The target is the hydrogenase assembly protein HypC: MCLAVPMKVIEIDGNQAKVEMGGTMRTVGLDIIDPLPKVGDYVIVHAGFVINIIDEAEAQVILQDFQQMFGDDYEALI

The starting nanobody, numbered sequentially along the chain: QVQLQESGGGLVQAGGSLRLSCAASGSIDRIYAGGWYRQAPGKQREFVAISISRVTNSAGSVKGRFTISRDNAKNTVYLQMNSLEPEDTAVYYCNVEGRRGEYWGQGTQVTVSA

Backbone model:
């Protein structure tokens, strides 16, 4: 399981968000991030909380390196 | 088995600097991500900084003062801490993620005196 994978915000509900990467969805906390993300933003999730907002270019870089390191198995690590 | 060796902590006066190091040894292939977290007495562990791939980030409270970096050839993660304040006093924990999983250090004490 990889804790620091970029995910896309699909829905925001109060201090929680639904995020998605590679067909996997999670509900994560927004308790420690300011300013809050918006739907469509890419975020870094760690320990069940959003810790940062990143742009799409940064997210793609991280995902490329993740895929190179883990290959086809990266879906099982998310 | 992977072992993390943290070093560089200690006592420093406010306004001073410290550089923390976290060296991974053992059967680690490649570090994907490295990060630092901290825990002050009576408080929850909090995020400080993370380096993922070629991207870095830090908590708002330390942004501009702390810089995370990595030396992949040495499997080592660093945290350069400048302009230290008494509120930075905590045990600092290294976190490393590689192909075989996630690892945590045992922690290093940083104490900042007024």
């Amino acid at each position: 399981m990889c804790l620091a994978v970029p995910m896309k915000v699909i829905e925001i509900d109060g201090n929680q968000a639904k995020v998605e990467m590679g067909g996997t969805m999670r509900t994560v906390g927004l308790d420690i991030i300011d300013p809050l993300p918006k739907v469509g933003d890419y975020v870094i999730v760690h320990a069940g909380f959003v810790i940062n907002i990143i742009d799409e270019a940064e997210a793609q870089v991280i995902l490329q390196d993740f895929q190179q390191m883990f290959g086809d198995d990266y879906e099982a690590l998310i | 088995q992977v072992q993390l060796q943290e070093s560089g902590g200690g006592l420093v006066q406010a306004g001073g600097s410290l550089r923390l190091s976290c060296a991974a040894s053992g059967s680690i292939d490649r570090i994907y991500a490295g990060g630092w977290y901290r825990q002050a007495p009576g408080k929850q562990r909090e995020f400080v900084a993370i380096s993922i791939s070629r991207v870095t980030n830090s908590a708002g409270s330390v942004k501009g003062r702390f810089t995370i970096s990595r030396d992949n050839a040495k499997n080592t993660v660093y945290l350069q801490m400048n302009s230290l304040e008494p509120e930075d006093t905590a045990v600092y924990y290294c976190n490393v993620e590689g192909r075989r999983g996630e690892y945590w250090g045992q922690g290093t004490q940083v104490t900042v005196s007024a």

All structures and changes in binding here are computed predictions, not measurements.

## Trial 1

How does the starting design respond to Y32I+A33V in CDR1 together with V55G in CDR2?

Predicted binding is weaker, so the starting design remains the incumbent, the best design so far. Binder position 32 loses its ring and hydroxyl, 33 gains bulk and 55 loses its side chain. Neither design has a reliable placement on HypC, so contacts cannot explain the decline.

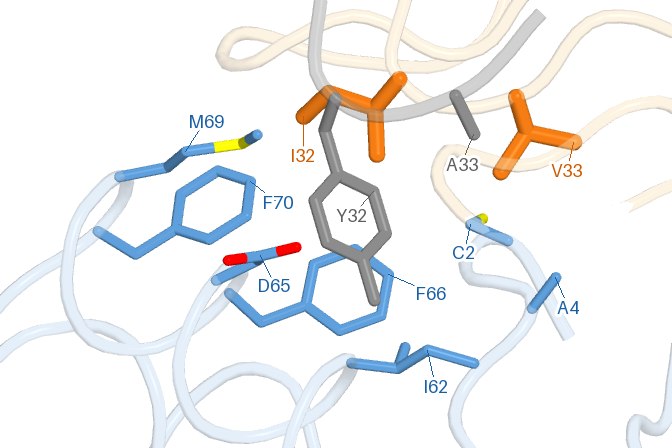
Y32I+A33V is shown with target residues including Ala4, Phe66 and Met69, with old side chains in gray, new ones in orange and the target's residues in blue. Dashes in these pictures mark polar contacts in a single prediction; only those that persist from model to model count as bonds in the text.

## Trial 2

What follows from I52M+S53N+E102R?

Predicted affinity decreases, and the incumbent stays. The binder's CDR2 gains a flexible methionine and a larger polar side chain, while a CDR3 charge turns from negative to positive. The binding position is still uncertain, leaving no contacts to compare.

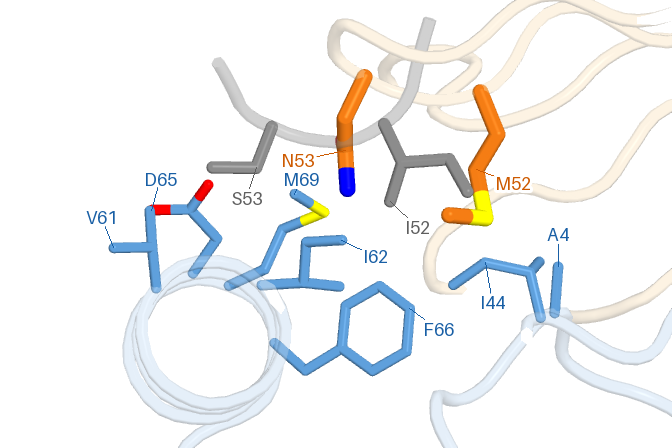
I52M+S53N is shown with target residues including Ile44, Ile62 and Asp65.

## Trial 3

What is the effect of I52V+E97T+R99H?

Predicted binding is about the same. Shortening the binder's Ile52 in CDR2 and replacing charged residues in CDR3 still yields no dependable complex, and the mutations are dropped.

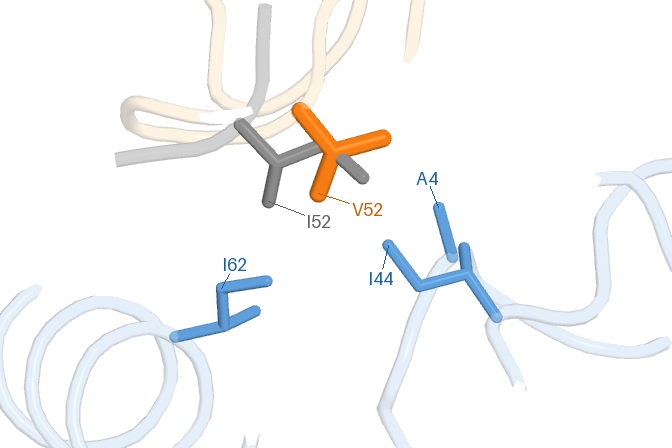
I52V is shown with target Ala4, Ile44 and Ile62.

## Trial 4

What does E97L do on its own?

Predicted affinity is essentially unchanged, and the incumbent is kept. An acidic CDR3 side chain becomes hydrophobic, but with neither version clearly docked, this says little about what binder position 97 needs at an interface.

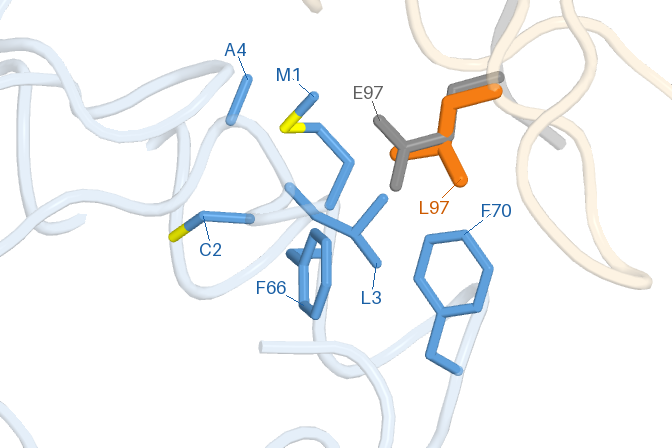
E97L is shown with target residues including Cys2, Leu3 and Ala4.

## Trial 5

How does N95I, at the base of CDR3, affect the design?

Predicted binding is stronger, and this variant becomes the incumbent. The nanobody now settles into a definite position on HypC. Its new Ile95 only grazes target His46, too little to explain the gain. Replacing a polar amide with a branched hydrophobic side chain may instead help to support the binding loops.

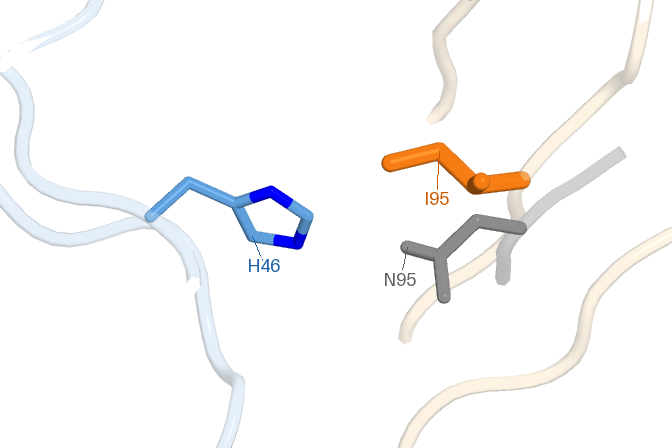
N95I is shown with target His46.

## Trial 6

With Ile95 in place, what comes of D29S+I52V+S58Y?

Predicted affinity decreases, so none of these mutations is kept. In the incumbent, binder Asp29 has no lasting contact, Ser58 brushes target Asn52, and Ile52 packs against target Ala4 and Ile62. The variant no longer docks reliably. Valine may be too short for that hydrophobic patch, though either of the other mutations could be responsible.

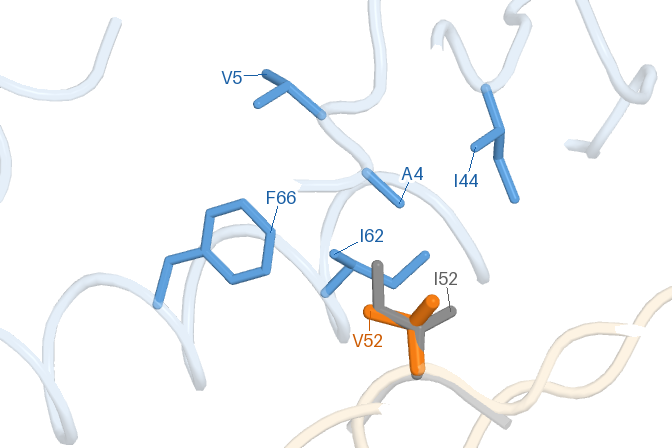
I52V is shown with target residues including Ala4, Ile44 and Ile62.

## Trial 7

What happens with I50W+I95N+E97N?

The result is weaker predicted binding, and the incumbent stands. In CDR2, binder Trp50 packs against target Ala4, His46 and Ile51, where isoleucine only skimmed Ala4 and Ile44. Binder Asn97 keeps the glutamate's contact with target Leu3 and hydrogen bond to the Ala4 backbone, but loses its hydrogen bond to His46. Binder Tyr32 also loses a hydrogen bond to that backbone.

The lost bonds may outweigh the added packing. However, I95N also undoes the earlier gain, even though either residue just grazes target His46.

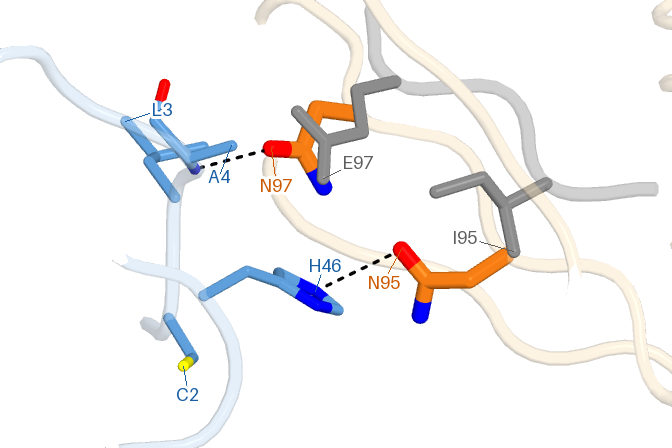
E97N+I95N is shown with target Cys2, Leu3, Ala4 and His46.

## Trial 8

How does the incumbent fare with R30K+N57K?

Predicted affinity increases, and both mutations carry forward. In CDR1, binder Lys30 rests on target Met69 just as arginine did. In CDR2, Lys57 keeps the asparagine's contact with target Asn52, adds packing against Ile54 and forms a salt bridge with Glu58. Neighboring binder Ser58 gains a backbone hydrogen bond to target Asn52.

Lysine suits this spot because its carbon chain can lie along a hydrophobic residue while its charged tip reaches an acid. N57K is the likelier contributor, although it is not tested alone.

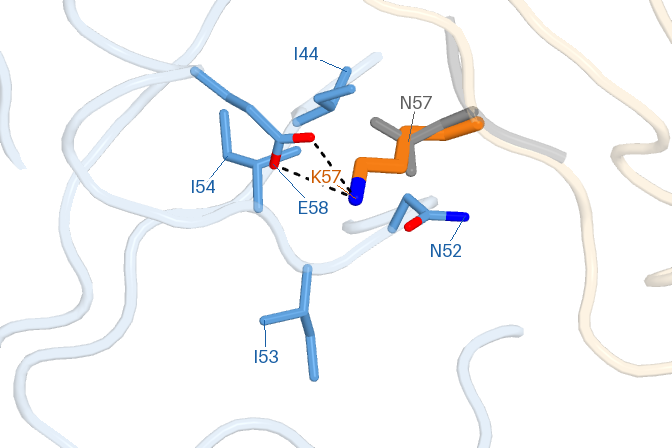
N57K is shown with target residues including Asn52, Ile54 and Glu58.

## Trial 9

What do the conservative mutations Y32F+V55I+E97D do?

Predicted binding is much weaker, and they are discarded. Binder Phe32 still packs against target Ile62, Phe66, Met69 and Phe70, but lacks tyrosine's hydrogen bond to the Ala4 backbone. Binder Ile55 adds target Val61 to its contacts with Glu58 and Ile62, while Asp97 keeps the glutamate's hydrogen bonds.

The missing hydroxyl is the clearest suspect, since a backbone polar group enclosed by hydrophobic residues is costly to leave unpaired. The other mutations may contribute too.

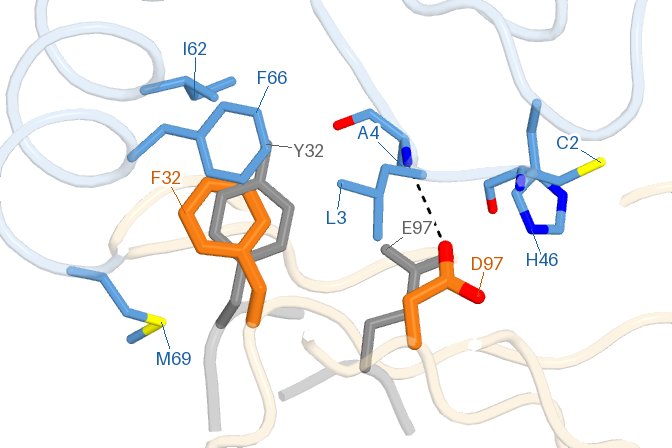
Y32F+E97D is shown with target residues including Ala4, His46 and Phe66.

## Trial 10

Where does K30M+S58Y+G98L lead?

It leads to a decrease in predicted affinity, leaving the incumbent in place. Binder Met30 touches target Phe70 as well as Met69, and Tyr58 keeps the backbone bond to target Asn52. In CDR3, Leu98 makes no steady contact, whereas glycine lay lightly against target Met69 and Phe70.

Binder Tyr32 and Glu97 lose their hydrogen bonds to the target's Ala4 backbone, and binder Arg99 loses its bond to the Met69 backbone. Replacing glycine may reshape the loop, at a cost that new salt bridges elsewhere do not cover.

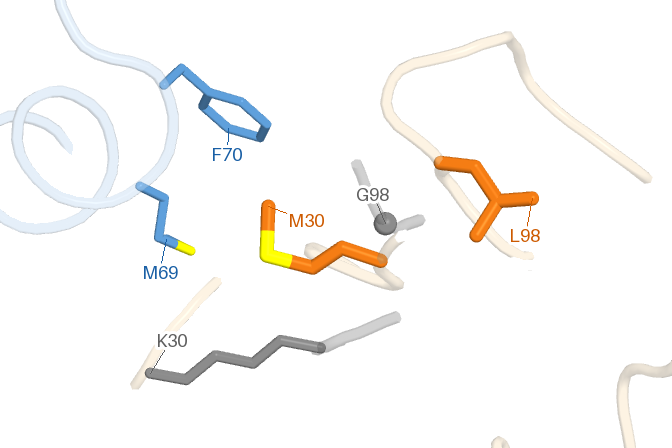
K30M+G98L is shown with target Met69 and Phe70.

## Trial 11

What is the outcome of Y32G+R99E+E102K?

Predicted affinity decreases sharply, and the incumbent is retained. Without a side chain, binder position 32 loses its bond to target Ala4 and most of its packing. Binder Glu99 touches target Phe70 and Leu77, but gives up the bond to the Met69 backbone and brings a negative charge close to Asp73. Binder Lys102 loses the glutamate's hydrogen bond to target His46 and scarcely touches it. Each change is plausibly harmful, and their shares cannot be separated.

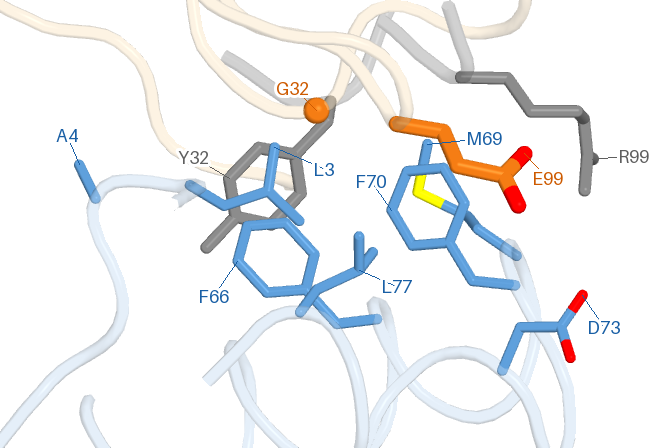
Y32G+R99E is shown with target residues including Phe66, Met69, Phe70 and Asp73.

## Trial 12

How does Y32F+E102K compare with the incumbent?

Its predicted binding is far weaker, so it is set aside. Binder Phe32 again preserves the ring's packing without the bond to target Ala4. Binder Lys102 makes no hydrogen bond to target His46, and binder Glu97 loses its own as well. Hydrophobic contact apparently cannot replace these polar links, and His46 seems better served by an acid that can accept a hydrogen bond.

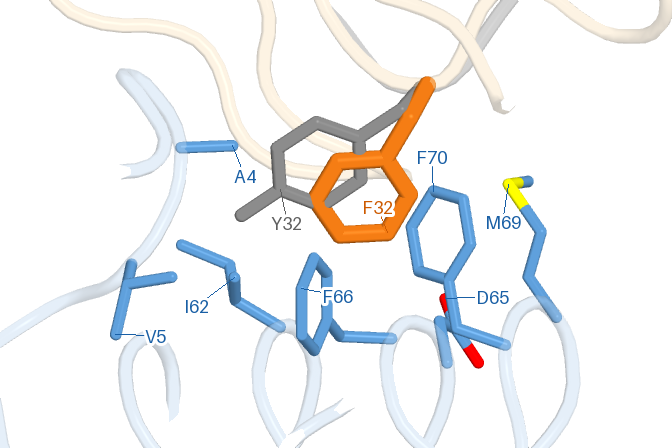
Y32F is shown with target residues including Ala4, Phe66, Met69 and Phe70.

## Trial 13

What does Y32G+G101A bring?

Predicted binding weakens, and the incumbent holds. Binder Gly32 again retains only faint contacts and no bond to target Ala4, while binder Arg99 loses its bond to target Met69. In CDR3, Ala101 adds just a light touch on target Cys2. Removing the tyrosine is the probable cause. The decline is smaller than in trial 11, suggesting that the charge reversals there added to the cost.

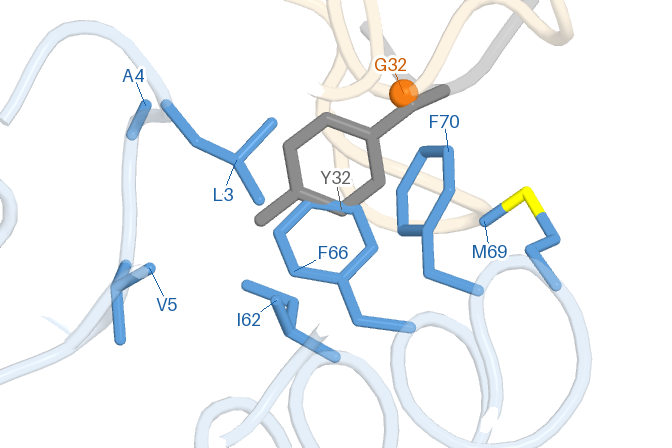
Y32G is shown with target residues including Leu3, Ala4, Phe66 and Phe70.

## Trial 14

What results from Y32M+K57Y?

There is a large decrease in predicted affinity, and neither mutation is adopted. Binder Met32 packs against target Leu3, Phe66 and Phe70, but loses Ile62, Met69 and the Ala4 hydrogen bond. Binder Tyr57 extends its packing to target Ile44 and Ile62, and trades the Glu58 salt bridge for a hydrogen bond.

Nearby, binder Ile52, Val55 and Ser58 lose contacts, so the ring may be displacing its CDR2 neighbors. Touching more of the target need not mean fitting it better.

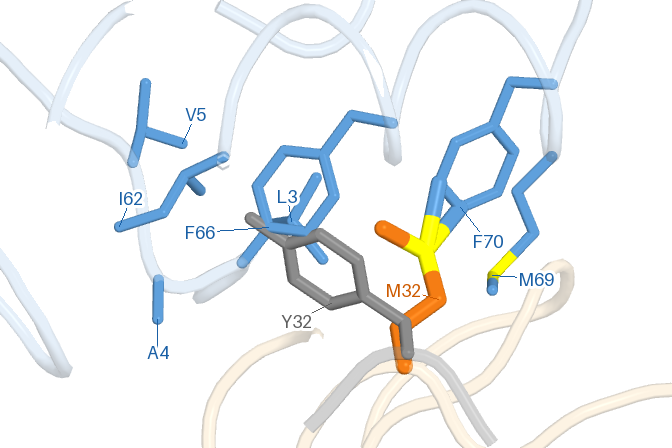
Y32M is shown with target residues including Leu3, Ala4, Phe66 and Phe70.

## Trial 15

How does the design take I52L+E97L+E102Y?

Predicted binding becomes much weaker, and the incumbent remains. There, binder Ile52 sits against target Ala4, Ile44 and Ile62, Glu97 hydrogen-bonds to the Ala4 backbone, and both Glu97 and Glu102 bond to target His46. The variant has no trustworthy docked position. Losing both acids is a plausible reason, though leucine's different branching may also matter. E97L made no difference in trial 4, but that design had no defined interface to lose.

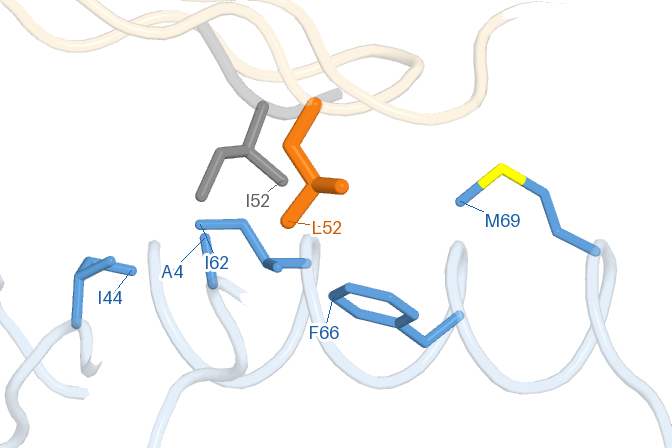
I52L is shown with target residues including Ala4, Ile44 and Ile62.

## Trial 16

What is the effect of K30R+S53A+R54G?

Predicted binding is stronger, making this the new incumbent. The restored binder Arg30 keeps the contact with target Met69 and adds a salt bridge to Asp65. In CDR2, Ala53 gives up serine's hydrogen bond to target Asp65 but packs against Val61 as well as Ile62 and Asp65. Gly54 makes no steady contact, whereas arginine lay against target Val61.

Alanine may suit the partly hydrophobic helix face, with Arg30 taking over as the partner of Asp65 and glycine easing the loop's turn. No mutation here is isolated, so the gain belongs to the set.

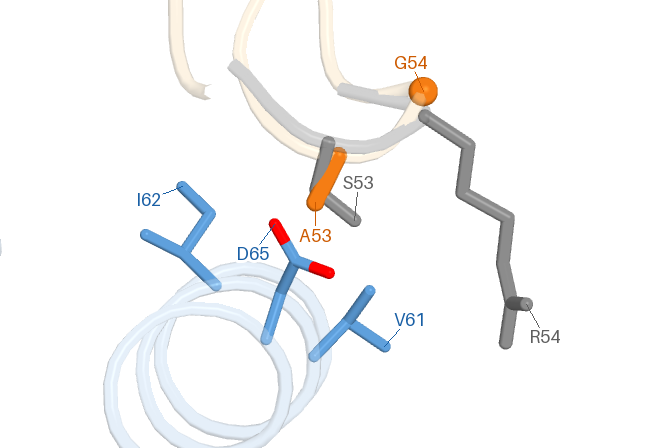
S53A+R54G is shown with target Val61, Ile62 and Asp65.

## What HypC wants from a binder

The best design overall comes from trial 16: QVQLQESGGGLVQAGGSLRLSCAASGSIDRIYAGGWYRQAPGKQREFVAISIAGVTKSAGSVKGRFTISRDNAKNTVYLQMNSLEPEDTAVYYCIVEGRRGEYWGQGTQVTVSA

It differs from the start by S53A+R54G+N57K+N95I. Its predicted binding is much stronger, and its modelled interface is moderately confident.

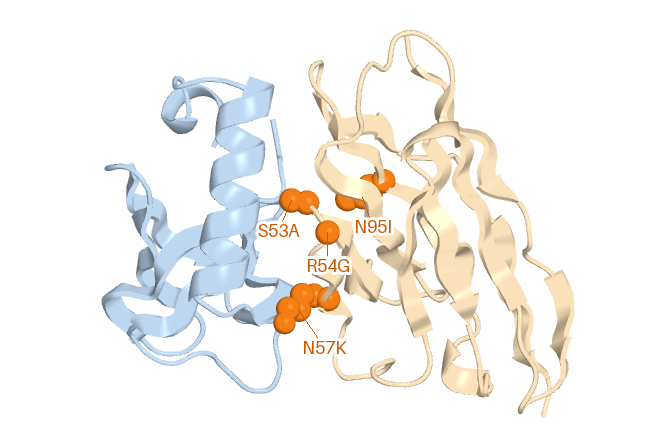
The whole final complex is shown with the target in pale blue, the binder in pale orange and the side chains that differ from the start as orange spheres.

The predictions favor tyrosine at binder position 32, where it packs against target Phe66, Met69 and Phe70 while bonding to the Ala4 backbone. They also favor acids at binder positions 97 and 102, which join the framework's Tyr37 in hydrogen-bonding to target His46. Isoleucine at binder position 95 is the only improvement shown in isolation, and it probably acts indirectly.

In CDR2, the favored pattern is Ile52 against target Ala4, Ile44 and Ile62, compact Ala53 and Val55 along the helix, and glycine between them. Binder Phe47 and Ile50 cover target Ile51. Positive side chains complete the interface: binder Lys57 pairs with target Glu58, Arg30 pairs with Asp65, and Arg99 bonds to the Met69 backbone.

The predictions argue against replacing Tyr32, even with phenylalanine, reversing the CDR3 charges, or adding bulk at the expense of hydrogen bonds. These cautions come from combined mutations, so they are less certain for any single position.